# Editing a nanobody against MntR

The target is the transcriptional regulator MntR from Spirochaetota.

Target sequence: MTQSLEDYIEAIYILSRETGYTRVKGIAEKLHVSRPSVIQALKHLSENGFITQERYGYIHLTETGKQTATQVLKRHQTLTQFLITLGVSPEVAEKDACRIEHVVSQETMNTIEKFLHSQTKPKKRK

Starting nanobody, numbered sequentially along the chain: QVQLQESGGGLVQAGGSLRLSCAASGNIFDTYVMGWYRQAPGKEREFVAAITINGTTKYADSVKGRFTISRDNAKNTVYLQMNSLKPEDTAVYYCASRPPPFWGQGTQVTVSS

Folding the sequences together gives this model.
């Protein structure tokens, strides 16, 4: 999945958290992109089994789409935690994490997660 | 689905203390950064404090040395200890989890001079 498609699937997940759906307008506003660009991205997401589009413009994540969106969101959150831990301000950390999350290898993400959790739980007492 | 419930607000004299609590539903302490924001009448909501899962804290300059954010992972609860309160600390205080941002309903803190 491309970097831009990951941004779309994450946006759809966030926007649909209360109602279970979203629409083209909401996605375009959240991502600051044109509606034609959203429509093109949704076509790719639908073709790959990440969303369904219903009558009246309702867009829903499939089960696969939800799993993918959750993974992308978790990377965003983990990187935000990490950057703040390094001393970055919360506002900047959140923005930078959003930019970084799509290009970081899974090995790096796993290592960062391990580091963050080792800071919260003692490994050994003596 | 994240739900945040603030408590502990009230009326206090200048120089006094209050402790705010934020009970969070679900297991958000594994992924979300937790924080406090405040909004005084006629002003924009502003950052007060944040805490990471590993306990790193950040504070707005206006509250450093007076406020302490902490967390209790067993209770899924975040606290804001507010000492040496000033009338300019009067605001509605919101618990937040992010990213993405989710807000509690807010609790009023009023500091009388």

Every structure and binding outcome here is a computed prediction, and none has been measured.

## 1. P99F+P100L+F102Y

Should the P99F+P100L+F102Y variant bind worse than the starting design?

Result: Yes, it is predicted to bind far worse. In the binder's CDR3, P99 lies against target H76, Q77, T80 and E94, P100 against I14 and L73, and F102 grazes R17. The variant has no reliable pose. Replacing two prolines may loosen a loop that depends on their rigidity.

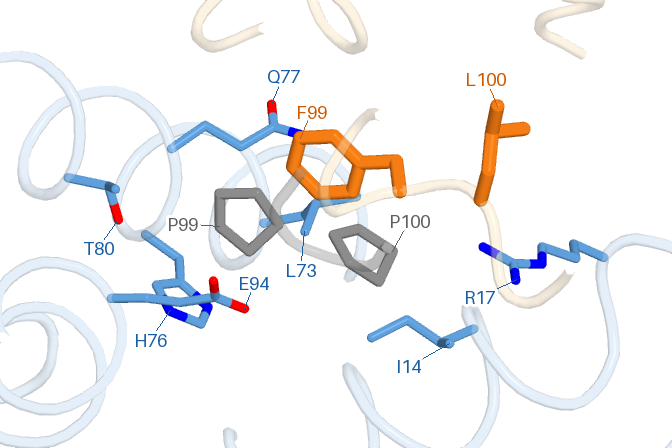
P99F and P100L laid onto the earlier pose near target I14, H76 and Q77, with old side chains gray, new ones orange and target residues blue. Each close-up shows one of several predicted models, with close polar atoms joined by dashes; the text follows the consensus of the predictions, so the two can differ.

## 2. Y32L+N54G+P99T

Does Y32L+N54G+P99T enhance affinity over the starting design?

Result: No, predicted affinity is greatly diminished. The edits remove CDR1's Y32 ring from target Q77, CDR2's N54 hydrogen bond to target T85, and CDR3's P99 ring. No trustworthy complex emerges, and with all three loops altered, the cause stays open.

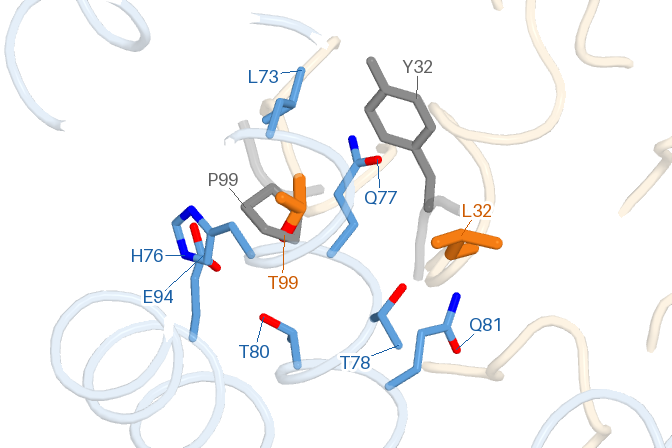
P99T and Y32L laid onto the earlier pose near target H76, Q77 and Q81.

## 3. Y32S+T56N+K58F

Does Y32S+T56N+K58F make the binder bind better?

Result: Yes, predicted binding goes up. In CDR2, K58 hydrogen-bonds to the backbone of target G87, whereas F58 rests on V88, S89 and P90, a loop whose valine and proline plausibly suit an aromatic ring. Binder S32 only brushes target Q77 and Q81, and N56 only brushes T85, both looser than before.

The pose shifts: binder N54 loses target T85, while Q1 gains a backbone hydrogen bond to E18 and V2 reaches L15 and K30. No edit can claim sole credit, and all three carry forward in the best design so far.

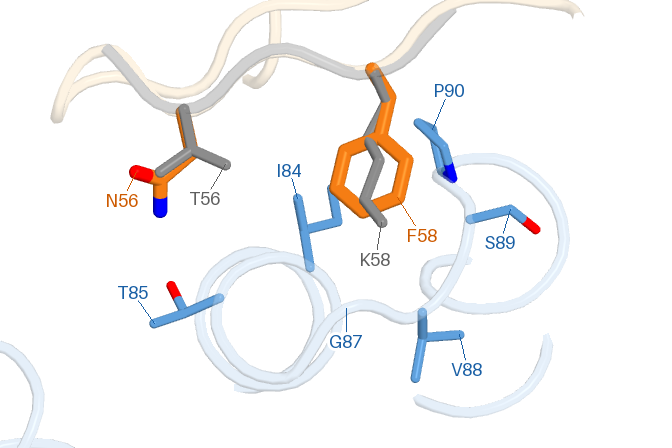
K58F and T56N near target T85, V88 and P90, with the old binder laid onto the new pose.

## 4. V33F+N54Y+F102M

What is the binding verdict on V33F+N54Y+F102M?

Result: Unfavorable, with much weaker binding predicted. In the best design so far, CDR1's V33 sits on target Q81 and I84, N54 touches T120, and F102 fills a largely hydrophobic patch of A11, I14, L15, K30 and L31. The variant finds no dependable placement. Its new rings may crowd the interface, and flexible methionine may fill that patch poorly.

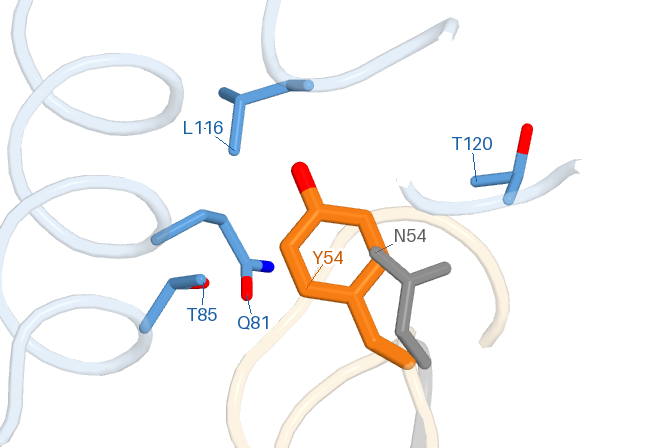
N54Y laid onto the earlier pose near target T85, L116 and T120.

## 5. S32I+V33R+F102M

Is S32I+V33R+F102M worse at binding than the best design so far?

Result: Yes, far worse in the prediction, with no credible pose. Isoleucine adds bulk where binder S32 skims target Q77 and Q81, and arginine brings a charge to V33's place beside hydrophobic target I84. F102M appears in a second poor variant, but again with other edits that could be responsible.

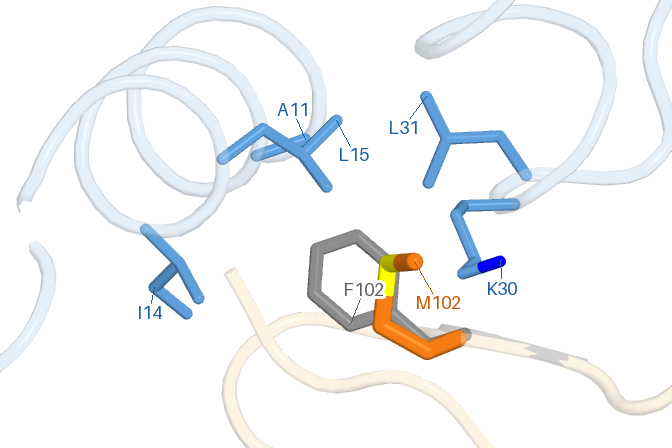
F102M laid onto the earlier pose near target A11, I14, L15 and L31.

## 6. N27I+T31S+R98N

Should we expect N27I+T31S+R98N to bind worse than the best design so far?

Result: Yes, much worse, and its modelled position is uncertain. In CDR1, N27 grazes target I14 and R17, and T31 hydrogen-bonds to Q77. In CDR3, R98 forms a salt bridge with target E94. Serine keeps a hydroxyl, but neutral asparagine cannot keep a salt bridge, making R98N the likeliest suspect.

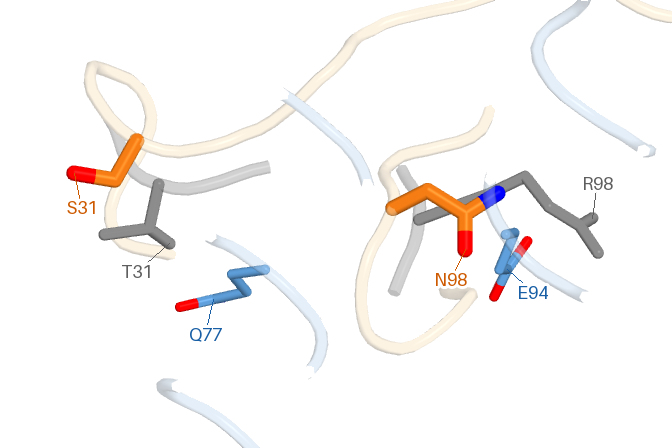
R98N and T31S laid onto the earlier pose near target E94 and Q77.

## 7. T31L+I53Y+P99N

Does T31L+I53Y+P99N show enhanced affinity over the best design so far?

Result: No, computed affinity drops steeply, and no convincing pose remains. Leucine lacks the hydroxyl that binder T31 offers target Q77, and tyrosine enlarges CDR2's I53 against Q81. Binder P99 also loses its ring, which may again unsettle CDR3 along the target's H76 to T80 stretch.

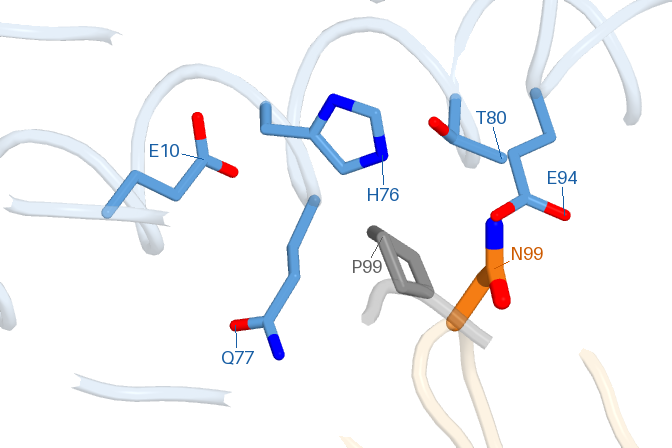
P99N near target H76, Q77, T80 and E94.

## 8. N54H+F58L

Does N54H+F58L improve binding?

Result: No, it is predicted to bind worse. Binder position 54 moves from target T120 to L116 and H117. L58 meets target I84 and G87, leaving the V88, S89 and P90 surface that F58 covers. As the pose shifts, binder V2 loses target L15 and K30, and R45 loses its hydrogen bond to H32. Hydrophobicity alone may not be enough at position 58.

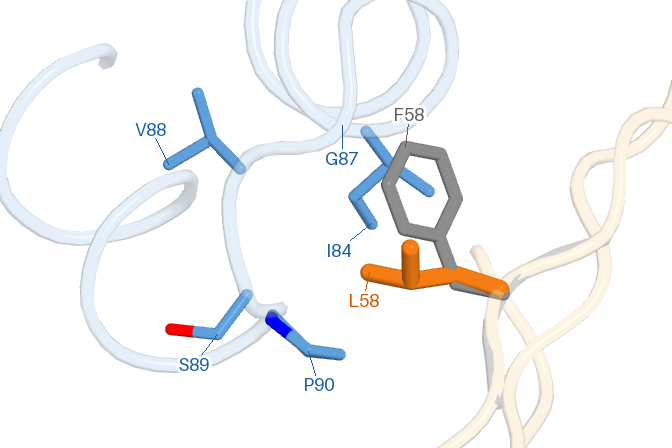
F58L near target I84, G87 and P90, with the old binder laid onto the new pose.

## 9. F58A+P101A

How does F58A+P101A fare?

Result: Unfavorably, with a large predicted loss of binding. Of F58's target partners, A58 keeps only P90. CDR3's P101 rests on target D7 and L31, while A101 makes no lasting contact. The binder shifts, and its Q1 and V2 let go of target E18, L15 and K30. Alanine seems too small at one or both sites.

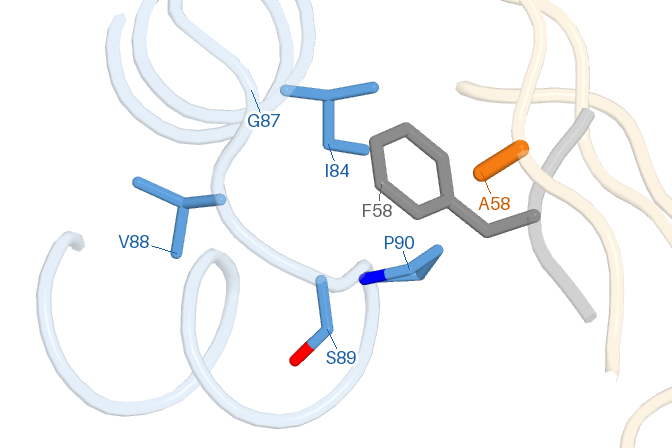
F58A near target V88, S89 and P90.

## 10. T52I+R98Y+P100Y

Is T52I+R98Y+P100Y a weaker binder than the best design so far?

Result: Yes, it is predicted to be far weaker and cannot be placed reliably. CDR2's T52, beside target I84, grows larger, and binder R98 loses the charge that pairs with E94. Binder P100 nestles against target D7, E10, A11 and I14, a helix surface that may have no room for tyrosine.

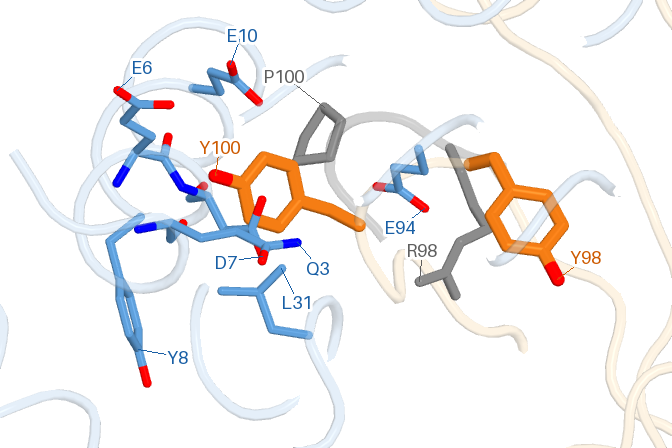
P100Y and R98Y laid onto the earlier pose near target D7, E10 and E94.

## 11. V33F+T52H

Should V33F+T52H bind worse than the best design so far?

Result: Yes, the prediction is far worse. Both new rings keep contact with target I84, with F33 trading Q81 for P90 and H52 adding Q81. Despite small gains elsewhere, binder I53 loses target Q81, Q1 loses E18 and V2 loses K30. The contacts do not fully explain so large a drop, though crowding around I84 is plausible.

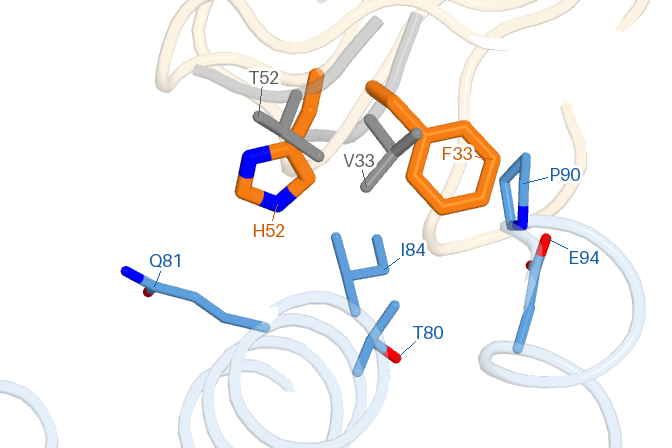
V33F and T52H near target Q81, I84 and P90.

## 12. R98L+P101L

Does R98L+P101L raise affinity over the best design so far?

Result: No, predicted affinity falls sharply, and the binder adopts a different pose. Without the salt bridge to target E94, L98 lies on I84 and P90 and makes a backbone hydrogen bond to Q81. L101 leaves target D7 and L31 for L73. The original arginine and proline may help set the binder's orientation.

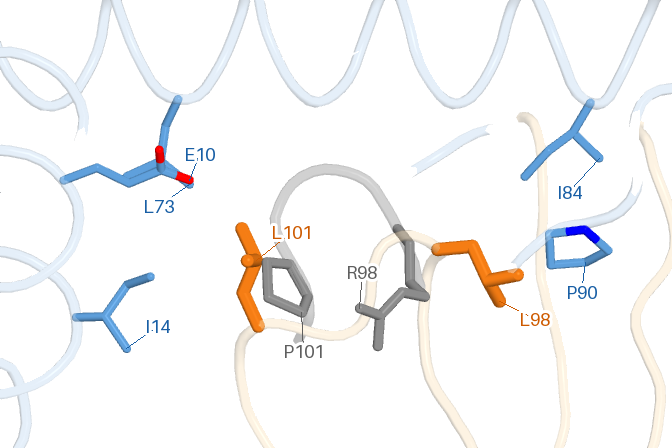
P101L and R98L near target L73, I84 and P90, with the old binder laid onto the new pose.

## 13. F58I+P99S

Does F58I+P99S make the binder bind better?

Result: No, it is expected to bind far worse, with no well-defined complex. Isoleucine replaces the flat ring over target V88, S89 and P90, and serine replaces the proline against H76, Q77, T80 and E94. Aromatic and polar replacements for binder P99 have now all accompanied an uncertain pose, suggesting that its backbone constraint matters.

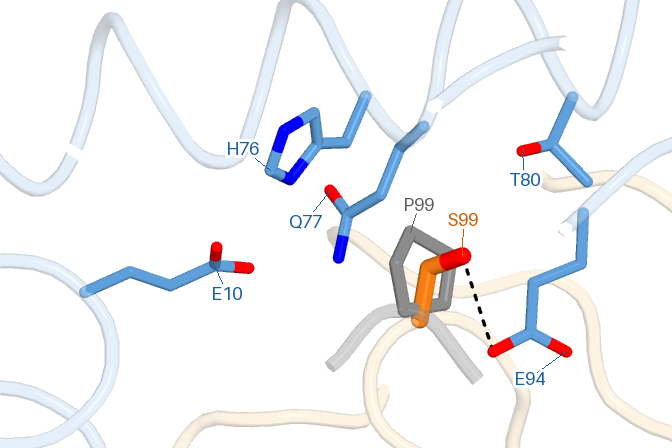
P99S near target H76, Q77, T80 and E94.

## 14. T31S+A50V

What is the binding verdict on T31S+A50V?

Result: Favorable, with stronger binding predicted. In CDR2, A50 touches only target P90, while V50 also reaches I84, plausibly filling a small hydrophobic gap. Binder position 31 trades its hydrogen bond to target Q77 for a backbone one to Q81. Binder I28 gains target I14 and V33 gains T80, although P99 loses E94 and P100 loses D7.

The two effects cannot be separated, but T31S is evidently tolerated here, which points toward its companions in variant 6. Both edits join the best design so far.

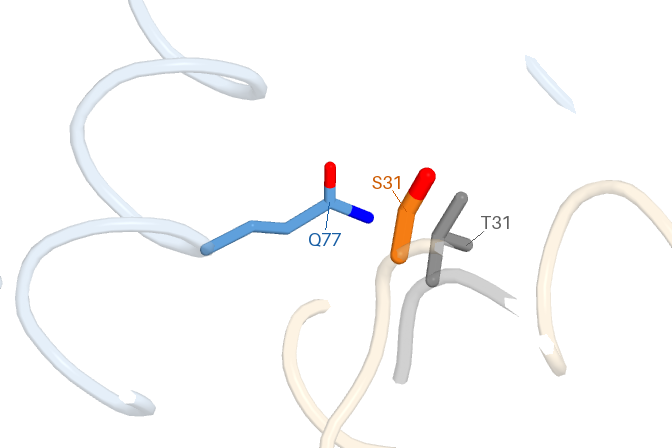
T31S near target Q77.

## 15. N56L+P101W

Is N56L+P101W worse at binding than the best design so far?

Result: Yes, far worse by prediction, and the pose becomes doubtful. Binder N56 loses its polar group beside target T85. Tryptophan is much larger than P101, so it may neither fit against target D7 and L31 nor preserve the bend of CDR3.

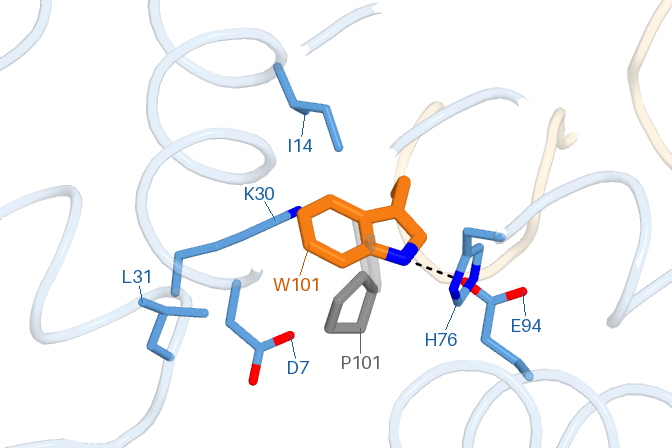
P101W near target D7, I14 and L31.

## 16. S31T+F58N+R98F

Would we expect S31T+F58N+R98F to bind worse than the best design so far?

Result: Yes, much worse, and in a different modelled pose. Binder T31 keeps the backbone hydrogen bond to target Q81. N58 gives up the ring's cover of target G87 through P90 and hydrogen-bonds to the backbone of T85 and L86. F98 leaves target E94 for Q81, I84 and P90, just as leucine did. These new contacts apparently cannot replace the ring and the salt bridge.

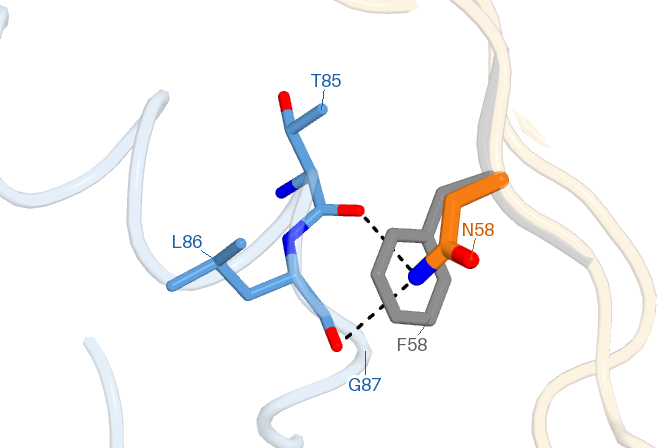
F58N near target T85, L86 and G87, with the old binder laid onto the new pose.

## 17. I28Y+S31Y+P101S

Does I28Y+S31Y+P101S show enhanced affinity over the best design so far?

Result: No, predicted affinity is greatly reduced. In CDR1, position 28 swaps contact with target I14 for a hydrogen bond to Y13, and Y31 adds K74 and Q77 while keeping its bond to Q81. But S101 holds neither target D7 nor L31, and the shifted binder loses V2's grip on I14, L15 and K30. This echoes the P101A variant, hinting that the proline helps seat this side of the binder.

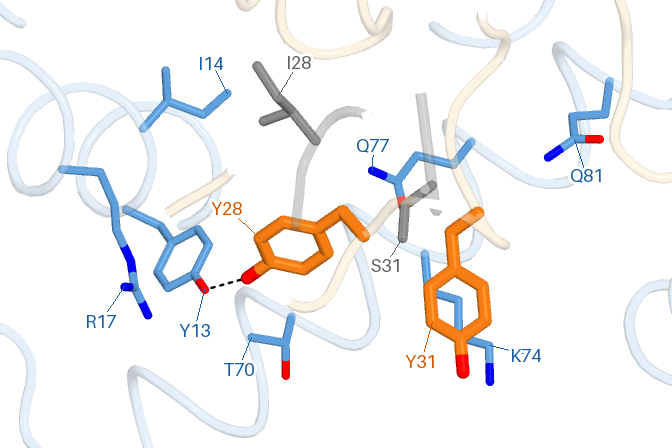
S31Y and I28Y near target Y13, I14, K74 and Q77.

## What this target wants

The best design overall is variant 14, carrying T31S+Y32S+A50V+T56N+K58F. It is predicted to bind far better than the starting design, with a confidently modelled interface.

Final sequence: QVQLQESGGGLVQAGGSLRLSCAASGNIFDSSVMGWYRQAPGKEREFVAVITINGNTFYADSVKGRFTISRDNAKNTVYLQMNSLKPEDTAVYYCASRPPPFWGQGTQVTVSS

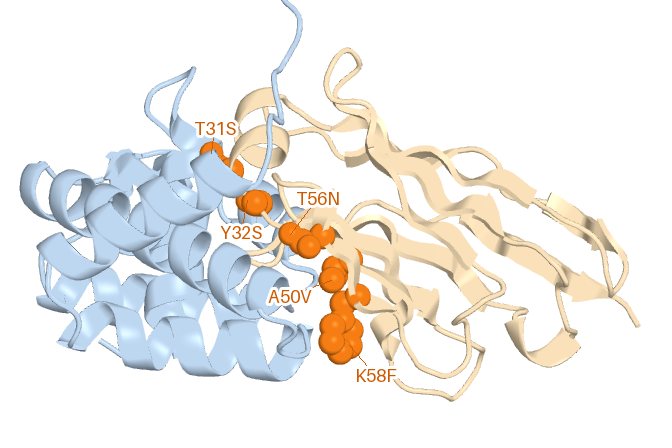
The final complex, with the target pale blue, the binder pale orange and the side chains that differ from the start as orange spheres.

Because edits always come in groups, preferences at single positions are inferences.

In CDR3, the predictions favor a positive R98 opposite target E94, followed by three prolines: P99 on target H76, Q77 and T80, P100 on E10, A11 and I14, and P101 on D7 and L31. Aromatic F102 covers the hydrophobic patch around target I14, L15 and L31, helped by framework V2 and W103, while framework R45 hydrogen-bonds to target H32.

In CDR1 and CDR2, they favor an aromatic F58 over target G87 through P90 and compact V33, V50 and T52 around target I84. Small, polar S31 and S32 suit target Q77 and Q81, with I53 also on Q81 and the asparagines N54 and N56 beside T85.

The predictions argue against removing the charge at binder position 98, replacing any of the three CDR3 prolines, giving up the ring at 58 or 102, and putting bulky side chains at 33 or 52.